# Side-chain changes in a minibinder against a BrnT family toxin

The target was a bacterial BrnT family toxin.

Target sequence: MQLVWDENKNTSNKIKHKVSFELASLVFDDPFHLSVLDRIENGEERWQTLGLVGNVVVLLVAHSFVEQDDDEMIRIISARKATKKERQRYEEGR

Starting binder sequence: MIPGPVWEKRRRWRRAGLSKRAFAEVILEAQEEADRRVPPDVSLDVYAENFFRGVEAALRRRGADGPAVMAVLRELKREAEEDIERRRAAR

Predicted starting complex, target first:
């Protein structure tokens, strides 16, 4: 599985949310990341994923899922720090 | 939300004959049903149980519950249970 993104959106996201897509990509290395399918838009699956980065911060990453042949790619669309409720969901809703 | 690694194995569904579109629609319906049936603060195992029950129902409503597809569902349920147990052990 490969991770891709638009560098202009990466720049905007760093300004708006102070999270780079490089950092955001690390949520997928969290074996305990949680995902939800948000919607299907123009035939494209739009997902949200919660994951812990560096054992320090939980991020919410909005991304699409793209399949080409036998290759699966995730395109990062936006990323931010999780809210208190989202962190609780990551910890199983306590 | 459901353990991410479980969703990443969607290729098995396609090999079993479930179209990419049907997969997404089934997942959306199952999520909506689980969200209606259980409070947002339930444990992950309770949410997952309701979610997979919804997946089965959505597959049946579509007539997409053939043996190959149902075998994949059983495998993914087992893997989700193992993943949830690993999460508990890591705490």
């Amino acid at each position: 599985m490969q991770l891709v993104w638009d560098e202009n959106k990466n720049t905007s996201n760093k300004i708006k949310h102070k999270v780079s897509f490089e950092l955001a990509s690390l949520v997928f290395d969290d074996p305990f990341h949680l995902s939800v399918l948000d919607r299907i838009e123009n035939g494209e699956e739009r997902w949200q994923t919660l994951g812990l980065v560096g054992n320090v911060v939980v991020l919410l990453v909005a991304h699409s899922f793209v399949e080409q042949d036998d290759d699966e790619m995730i395109r990062i669309i936006s990323a931010r720090k999780a809210t208190k409720k989202e962190r609780q969901r990551y910890e199983e809703g306590r | 939300m459901i353990p991410g690694p479980v969703w990443e194995k969607r290729r098995r569904w396609r090999r079993a004959g479930l179209s990419k579109r049907a997969f997404a629609e089934v997942i959306l319906e199952a999520q909506e049903e689980a969200d209606r049936r259980v409070p947002p603060d339930v444990s992950l195992d309770v949410y997952a149980e309701n979610f997979f029950r919804g997946v089965e129902a959505a597959l049946r409503r579509r007539g997409a519950d053939g043996p190959a597809v149902m075998a994949v569902l059983r495998e993914l349920k087992r893997e989700a249970e193992e993943d949830i147990e690993r999460r508990r052990a890591a705490r």

Every structure, gain, loss and tie described here was estimated by computation rather than measured.

1. K20L with L44Y scored above the starting design and became the incumbent. In binder helix 3, Leu44 had rested against target Leu34, whereas the longer Tyr44 reached the target's terminal Gly93 and Arg94. Position 20, in helix 2, stayed marginal to the interface, making the tyrosine the likelier, though unproven, contributor.

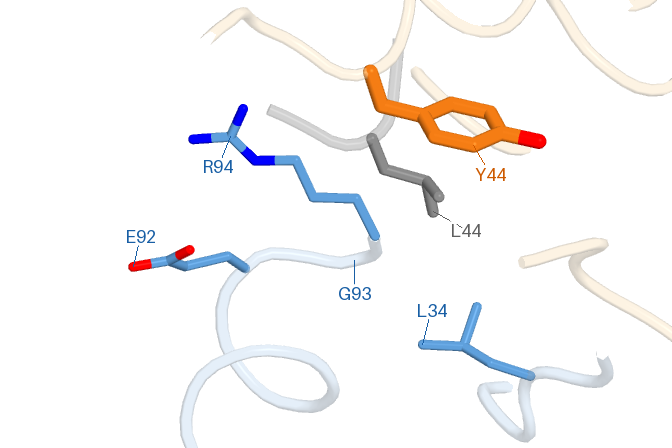
L44Y beside target Leu34, Glu92, Gly93 and Arg94, with the old side chain gray, the new one orange and target residues blue. Here and below, any dashes link polar atoms that lie close in one sampled model; the text follows the consensus of the predictions, so the two can differ.

2. The L28V, P40Y mutant was computed to be strongly unfavorable and could not be placed reliably. Leu28 in helix 2 had covered target Leu37 and Ile40, while the backbone of loop residue Pro40 had hydrogen-bonded to target Arg94. Valine may have been too short, or the loop may have needed proline's rigidity.

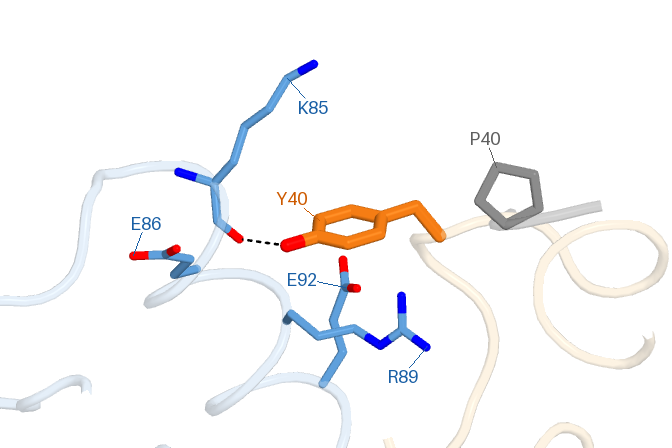
P40Y with target Lys85, Glu86, Arg89 and Glu92.

3. F23Q and L28Y, both in helix 2, scored far below the incumbent. Polar Gln23 gave up the phenylalanine's contact with target Trp47, and Tyr28 kept target Leu37 but lost Ile40. Both changes apparently eroded the helix's hydrophobic fit.

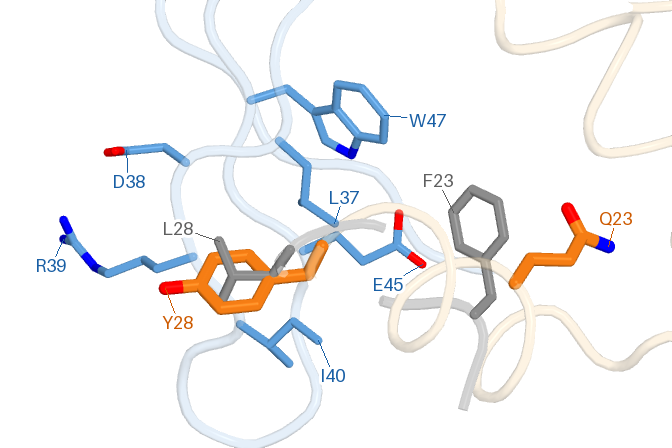
L28Y and F23Q with target Leu37, Ile40 and Trp47.

4. Pairing the loop changes G4Y and D41S was computed to be highly unfavorable, leaving no dependable model of the complex. Gly4 had hydrogen-bonded through its backbone to target His33, whereas Asp41 had only grazed target Arg94. A bulky ring at position 4 may have obstructed that close backbone approach.

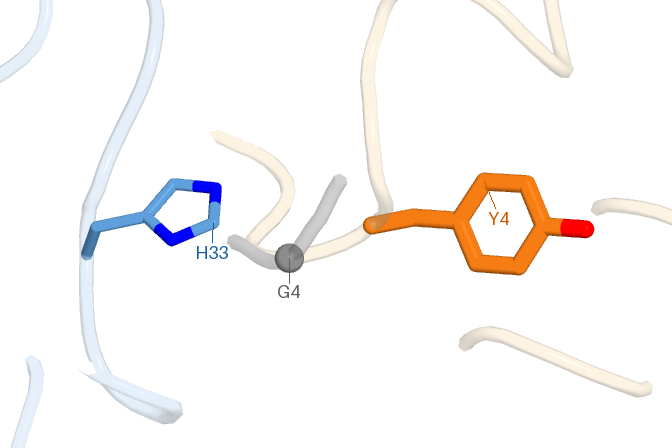
G4Y next to target His33.

5. With A24F and R87Q, the binder scored far below the incumbent, and its placement became uncertain. Ala24 had sat against target Ile40 and Glu45, perhaps leaving no room for phenylalanine. Arg87 in helix 4 had hydrogen-bonded to the target backbone at Phe32 and His33, which a shorter glutamine might not reach.

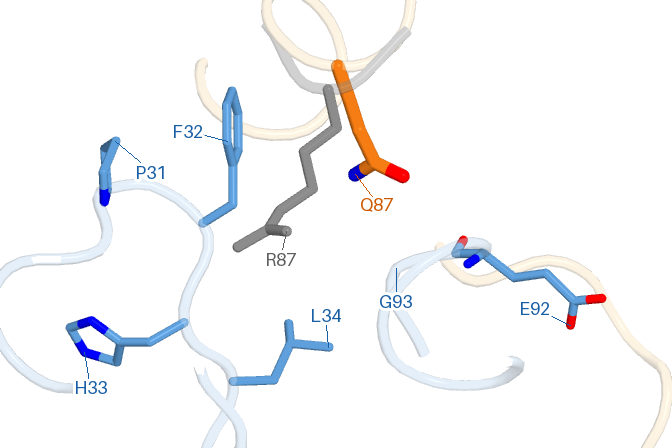
R87Q, superimposed on the earlier design's pose, with target Phe32, His33 and Leu34.

6. F23I plus S43R was computed to be very unfavorable and gave no trustworthy arrangement. Loop residue Ser43 had made no lasting contact, but Phe23 had leaned on target Trp47. As in mutant 3, losing the aromatic ring was a plausible cause, although the added arginine could not be excluded.

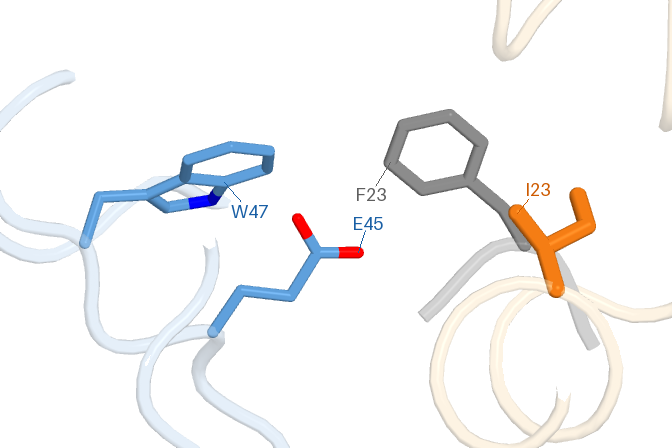
F23I near target Glu45 and Trp47.

7. I2L combined with the reversion Y44L scored far below the incumbent. Leu2 preserved the backbone hydrogen bond to target Ser35 but lost isoleucine's contact with Trp47. Leu44 merely brushed target Gly93, where tyrosine had engaged both Gly93 and Arg94. Either loss of packing could have mattered.

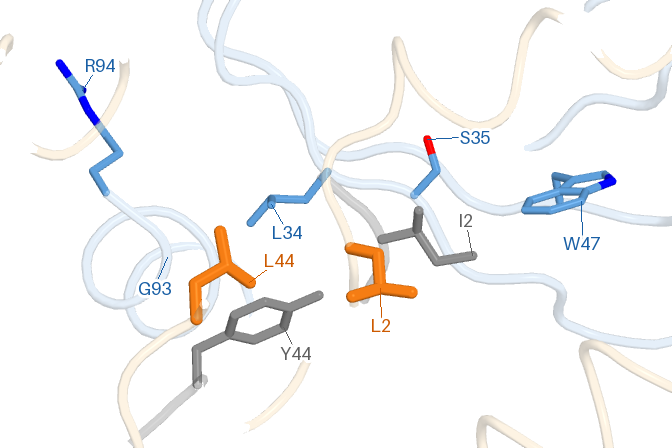
I2L and Y44L with target Ser35, Trp47, Gly93 and Arg94.

8. V6A and A24T together were computed to be strongly unfavorable, with no well-defined docking. Val6 in helix 1 had touched target Ser35, Trp47 and Phe65, a surface alanine would cover less fully. Branched threonine at position 24 may also have crowded target Ile40 and Glu45.

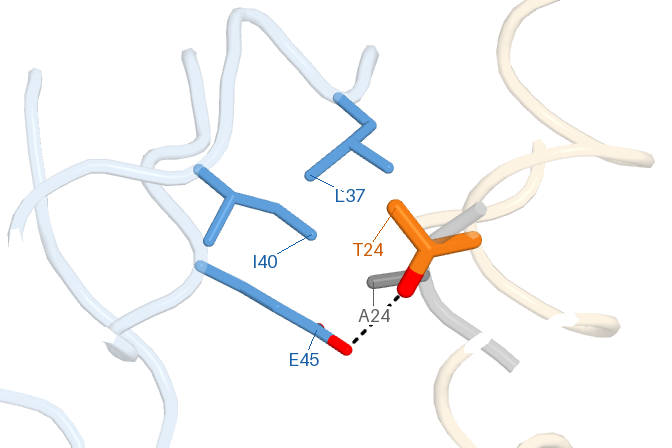
A24T with target Leu37, Ile40 and Glu45.

9. The mutant carrying R10K and R87D scored far below the incumbent and lacked a reliable position on the target. Arg10 in helix 1 had formed salt bridges with target Glu45 and Glu72, which lysine's single amino group might span poorly. Aspartate could not donate the side-chain hydrogen bonds that Arg87 had offered the target backbone.

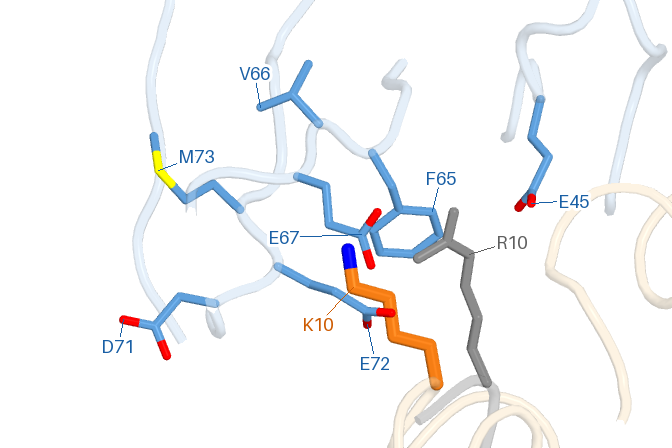
R10K, overlaid on the earlier design's pose, with target Glu45, Phe65, Glu67 and Glu72.

10. W13F with G54A was computed to be favorable, and both changes were carried forward. Neither position held a steady target contact before or after. Elsewhere, binder Arg10 gained a salt bridge to target Glu67, while helix 4 lost contacts with target Phe32 and His33. The contacts gave no clear explanation, though alanine may have stabilized helix 3.

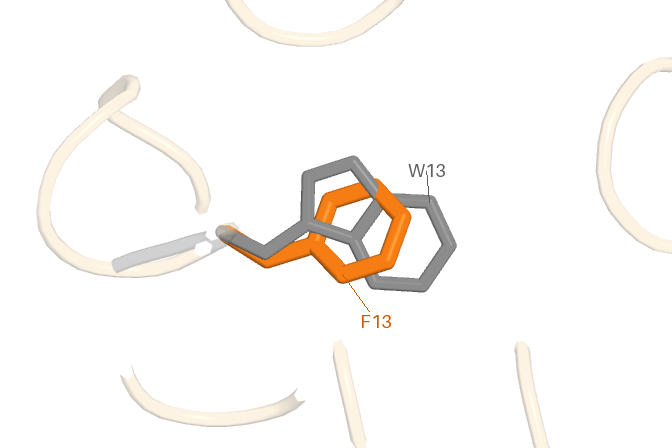
W13F, with no target residue near enough to draw.

11. S43G and D83Q scored about level with the incumbent and were not retained. Position 43 stayed free of stable contacts, while Gln83 in helix 4 made a hydrogen bond to the backbone of target Pro31 that aspartate had lacked. Loss of the salt bridge from binder Arg10 to target Glu67 may have offset this.

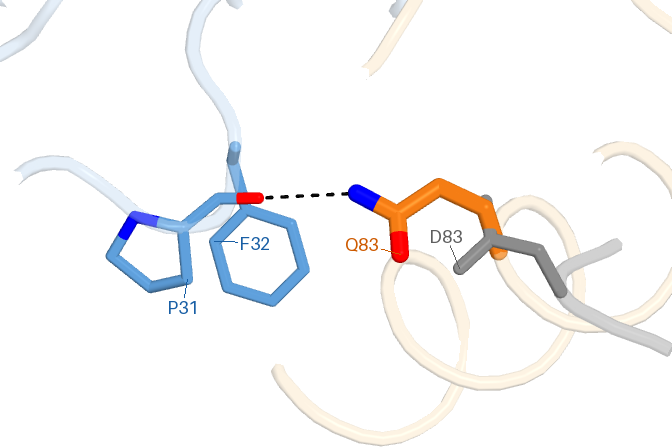
D83Q beside target Pro31 and Phe32.

12. The E8W, L20Y mutant scored far below the incumbent. Unlike the unengaged Glu8, Trp8 lay against target Met1, His33, His63, Phe65 and Ile74, and Tyr20 added a hydrogen bond to target Glu72. However, binder Val6 left target Trp47 and Phe65, and binder Gly4 lost a hydrogen bond to His33. The added bulk seemingly displaced more useful contacts.

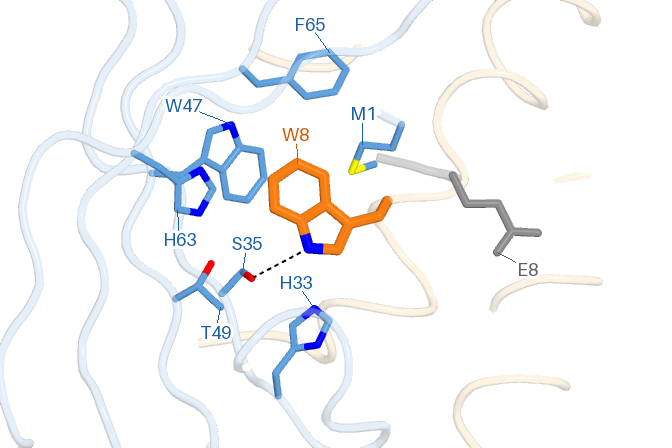
E8W among target Met1, His33, His63 and Phe65.

13. Introducing I2M and L28K was computed to be highly unfavorable. Met2 reproduced isoleucine's contacts with target Ser35 and Trp47, but Lys28 only skimmed target Leu37 and Asp38, abandoning leucine's fit against Leu37 and Ile40. A charge facing this hydrophobic patch was the more probable liability.

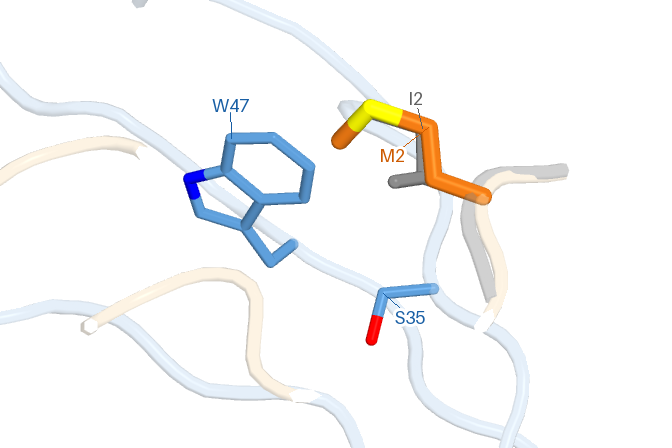
I2M with target Ser35 and Trp47.

14. I2Q plus Q31Y scored far below the incumbent, and the complex was poorly defined. Polar glutamine was probably a weak substitute for Ile2 against target Trp47. Gln31 in helix 2 had hydrogen-bonded to the backbone of target Leu37, a geometry tyrosine was unlikely to match.

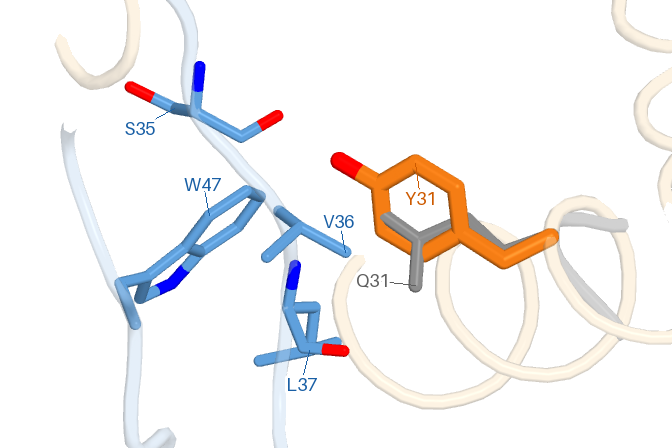
Q31Y, placed on the earlier design's pose, with target Ser35, Val36, Leu37 and Trp47.

15. L28V with R87N was computed to be very unfavorable, yielding no credible placement. Both changes shortened interface side chains: Leu28 had reached target Leu37 and Ile40, and Arg87 had lain against target Phe32 and Arg94. Removing the like-charge pairing with Arg94 evidently did not compensate.

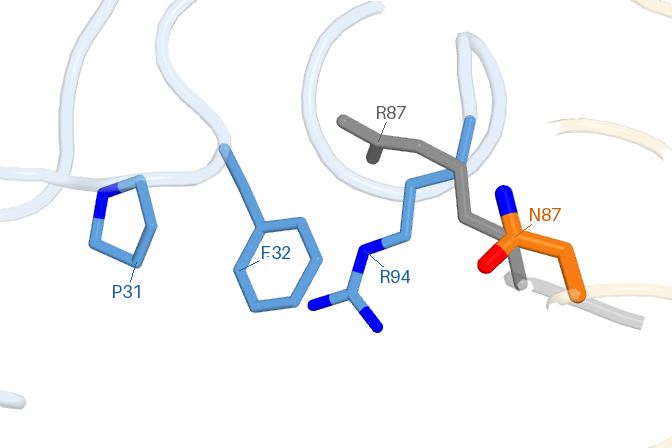
R87N, superimposed on the earlier design's pose, with target Pro31, Phe32 and Arg94.

16. Bearing I2V and R14V, the binder scored far below the incumbent. Val2 maintained the contacts with target Ser35 and Trp47. In helix 1, Val14 could not replace arginine's salt bridge to target Glu67, and binder Arg10 also lost that partner, suggesting that the cost lay in charge pairing.

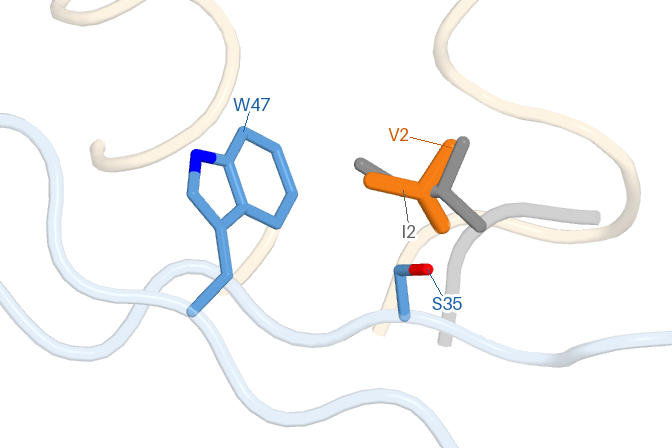
I2V near target Ser35 and Trp47.

17. P3F with D83Q scored above the incumbent and replaced it. Phe3 settled against target Leu34, which proline had scarcely reached. Previously unengaged position 83 now hydrogen-bonded to the backbone of target Pro31 and touched Phe32, while binder Tyr44 gained hydrogen bonds to the target backbone at Arg89 and Tyr90. The tie in mutant 11 pointed toward Phe3, but neither change was tested alone.

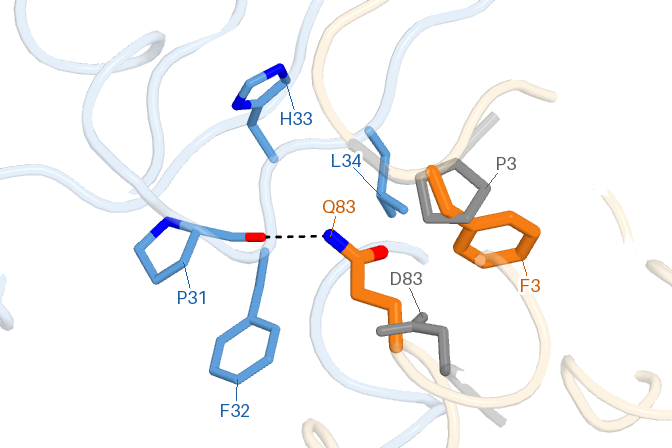
P3F and D83Q with target Pro31, Phe32, His33 and Leu34.

18. V42N and R87Q were computed to be strongly unfavorable, and the binder's position was unresolved. Loop residue Val42 had hardly met target Glu92, whereas Arg87 had hydrogen-bonded to the target backbone at Phe32 and Tyr90. Losing arginine's reach was again the likelier cause.

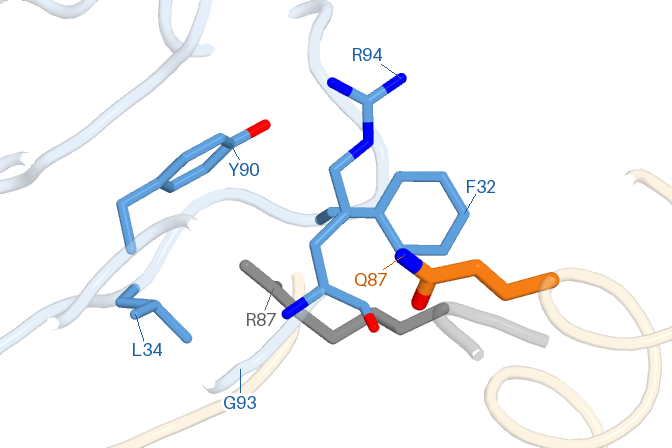
R87Q with target Phe32, Leu34, Tyr90, Gly93 and Arg94.

19. The F3N, Y44R mutant scored far below the incumbent. Arg44 kept tyrosine's hydrogen bonds to target Arg89 and Tyr90 and added contacts, but Asn3 largely withdrew from target Leu34. Binder Arg86, Arg87 and Ala90 also lost interactions with target Phe32. These losses presumably outweighed the gains.

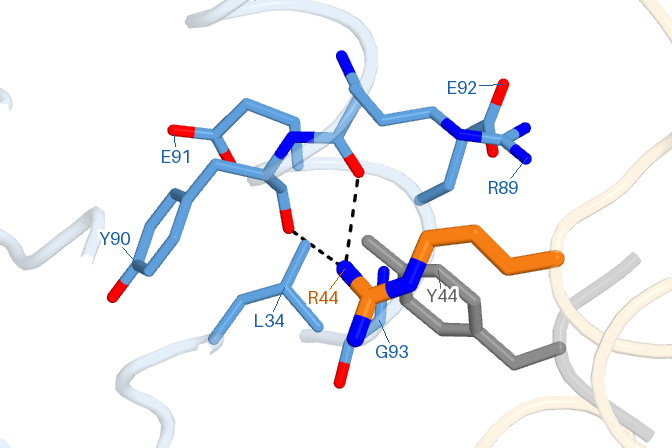
Y44R with target Leu34, Arg89, Tyr90, Glu92 and Gly93.

Mutant 17 was the best design overall. It carried P3F, W13F, K20L, L44Y, G54A and D83Q, scored far above the starting binder and had a confidently predicted interface.

Final binder sequence: MIFGPVWEKRRRFRRAGLSLRAFAEVILEAQEEADRRVPPDVSYDVYAENFFRAVEAALRRRGADGPAVMAVLRELKREAEEQIERRRAAR

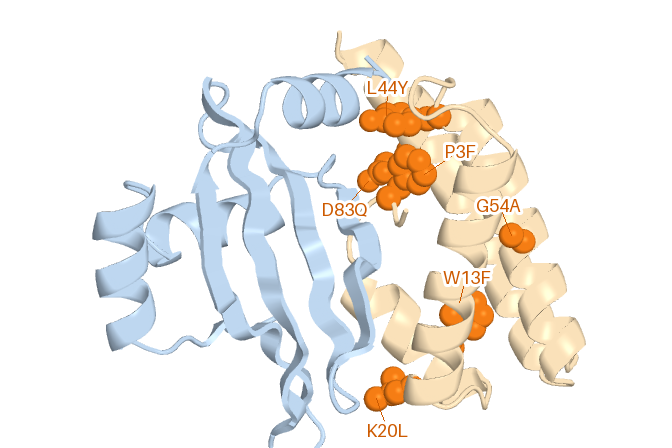
The whole final complex, with the target pale blue, the binder pale orange and side chains that differ from the start as orange spheres.

The predictions favored a binder whose Ile2 and Gly4 paired backbone to backbone with target Ser35 and His33, surrounded by hydrophobic packing. Binder Phe3 met target Leu34, binder Ile2, Val6 and Phe23 gathered around target Trp47, and binder Trp7 lay against target Phe65 and its neighbors. Helix 2 suited target Leu37 and Ile40 with a small Ala24, an aliphatic Leu28 and a hydrogen-bonding Gln31. Around this core, the preferred design set Arg10 and Arg14 against target Glu45, Glu67 and Glu72, and used the long hydrogen-bond donors Tyr44, Gln83 and Arg87 to reach the target backbone.

Because changes came in pairs, these preferences remained inferences. The predictions argued against enlarging binder positions 4, 8 or 24, putting polar residues at 3 or 23, and replacing Ile2, Leu28, Tyr44 or the arginines at 10, 14 and 87. Extra contacts were not favored where they came at the expense of packing on the target's aromatic residues.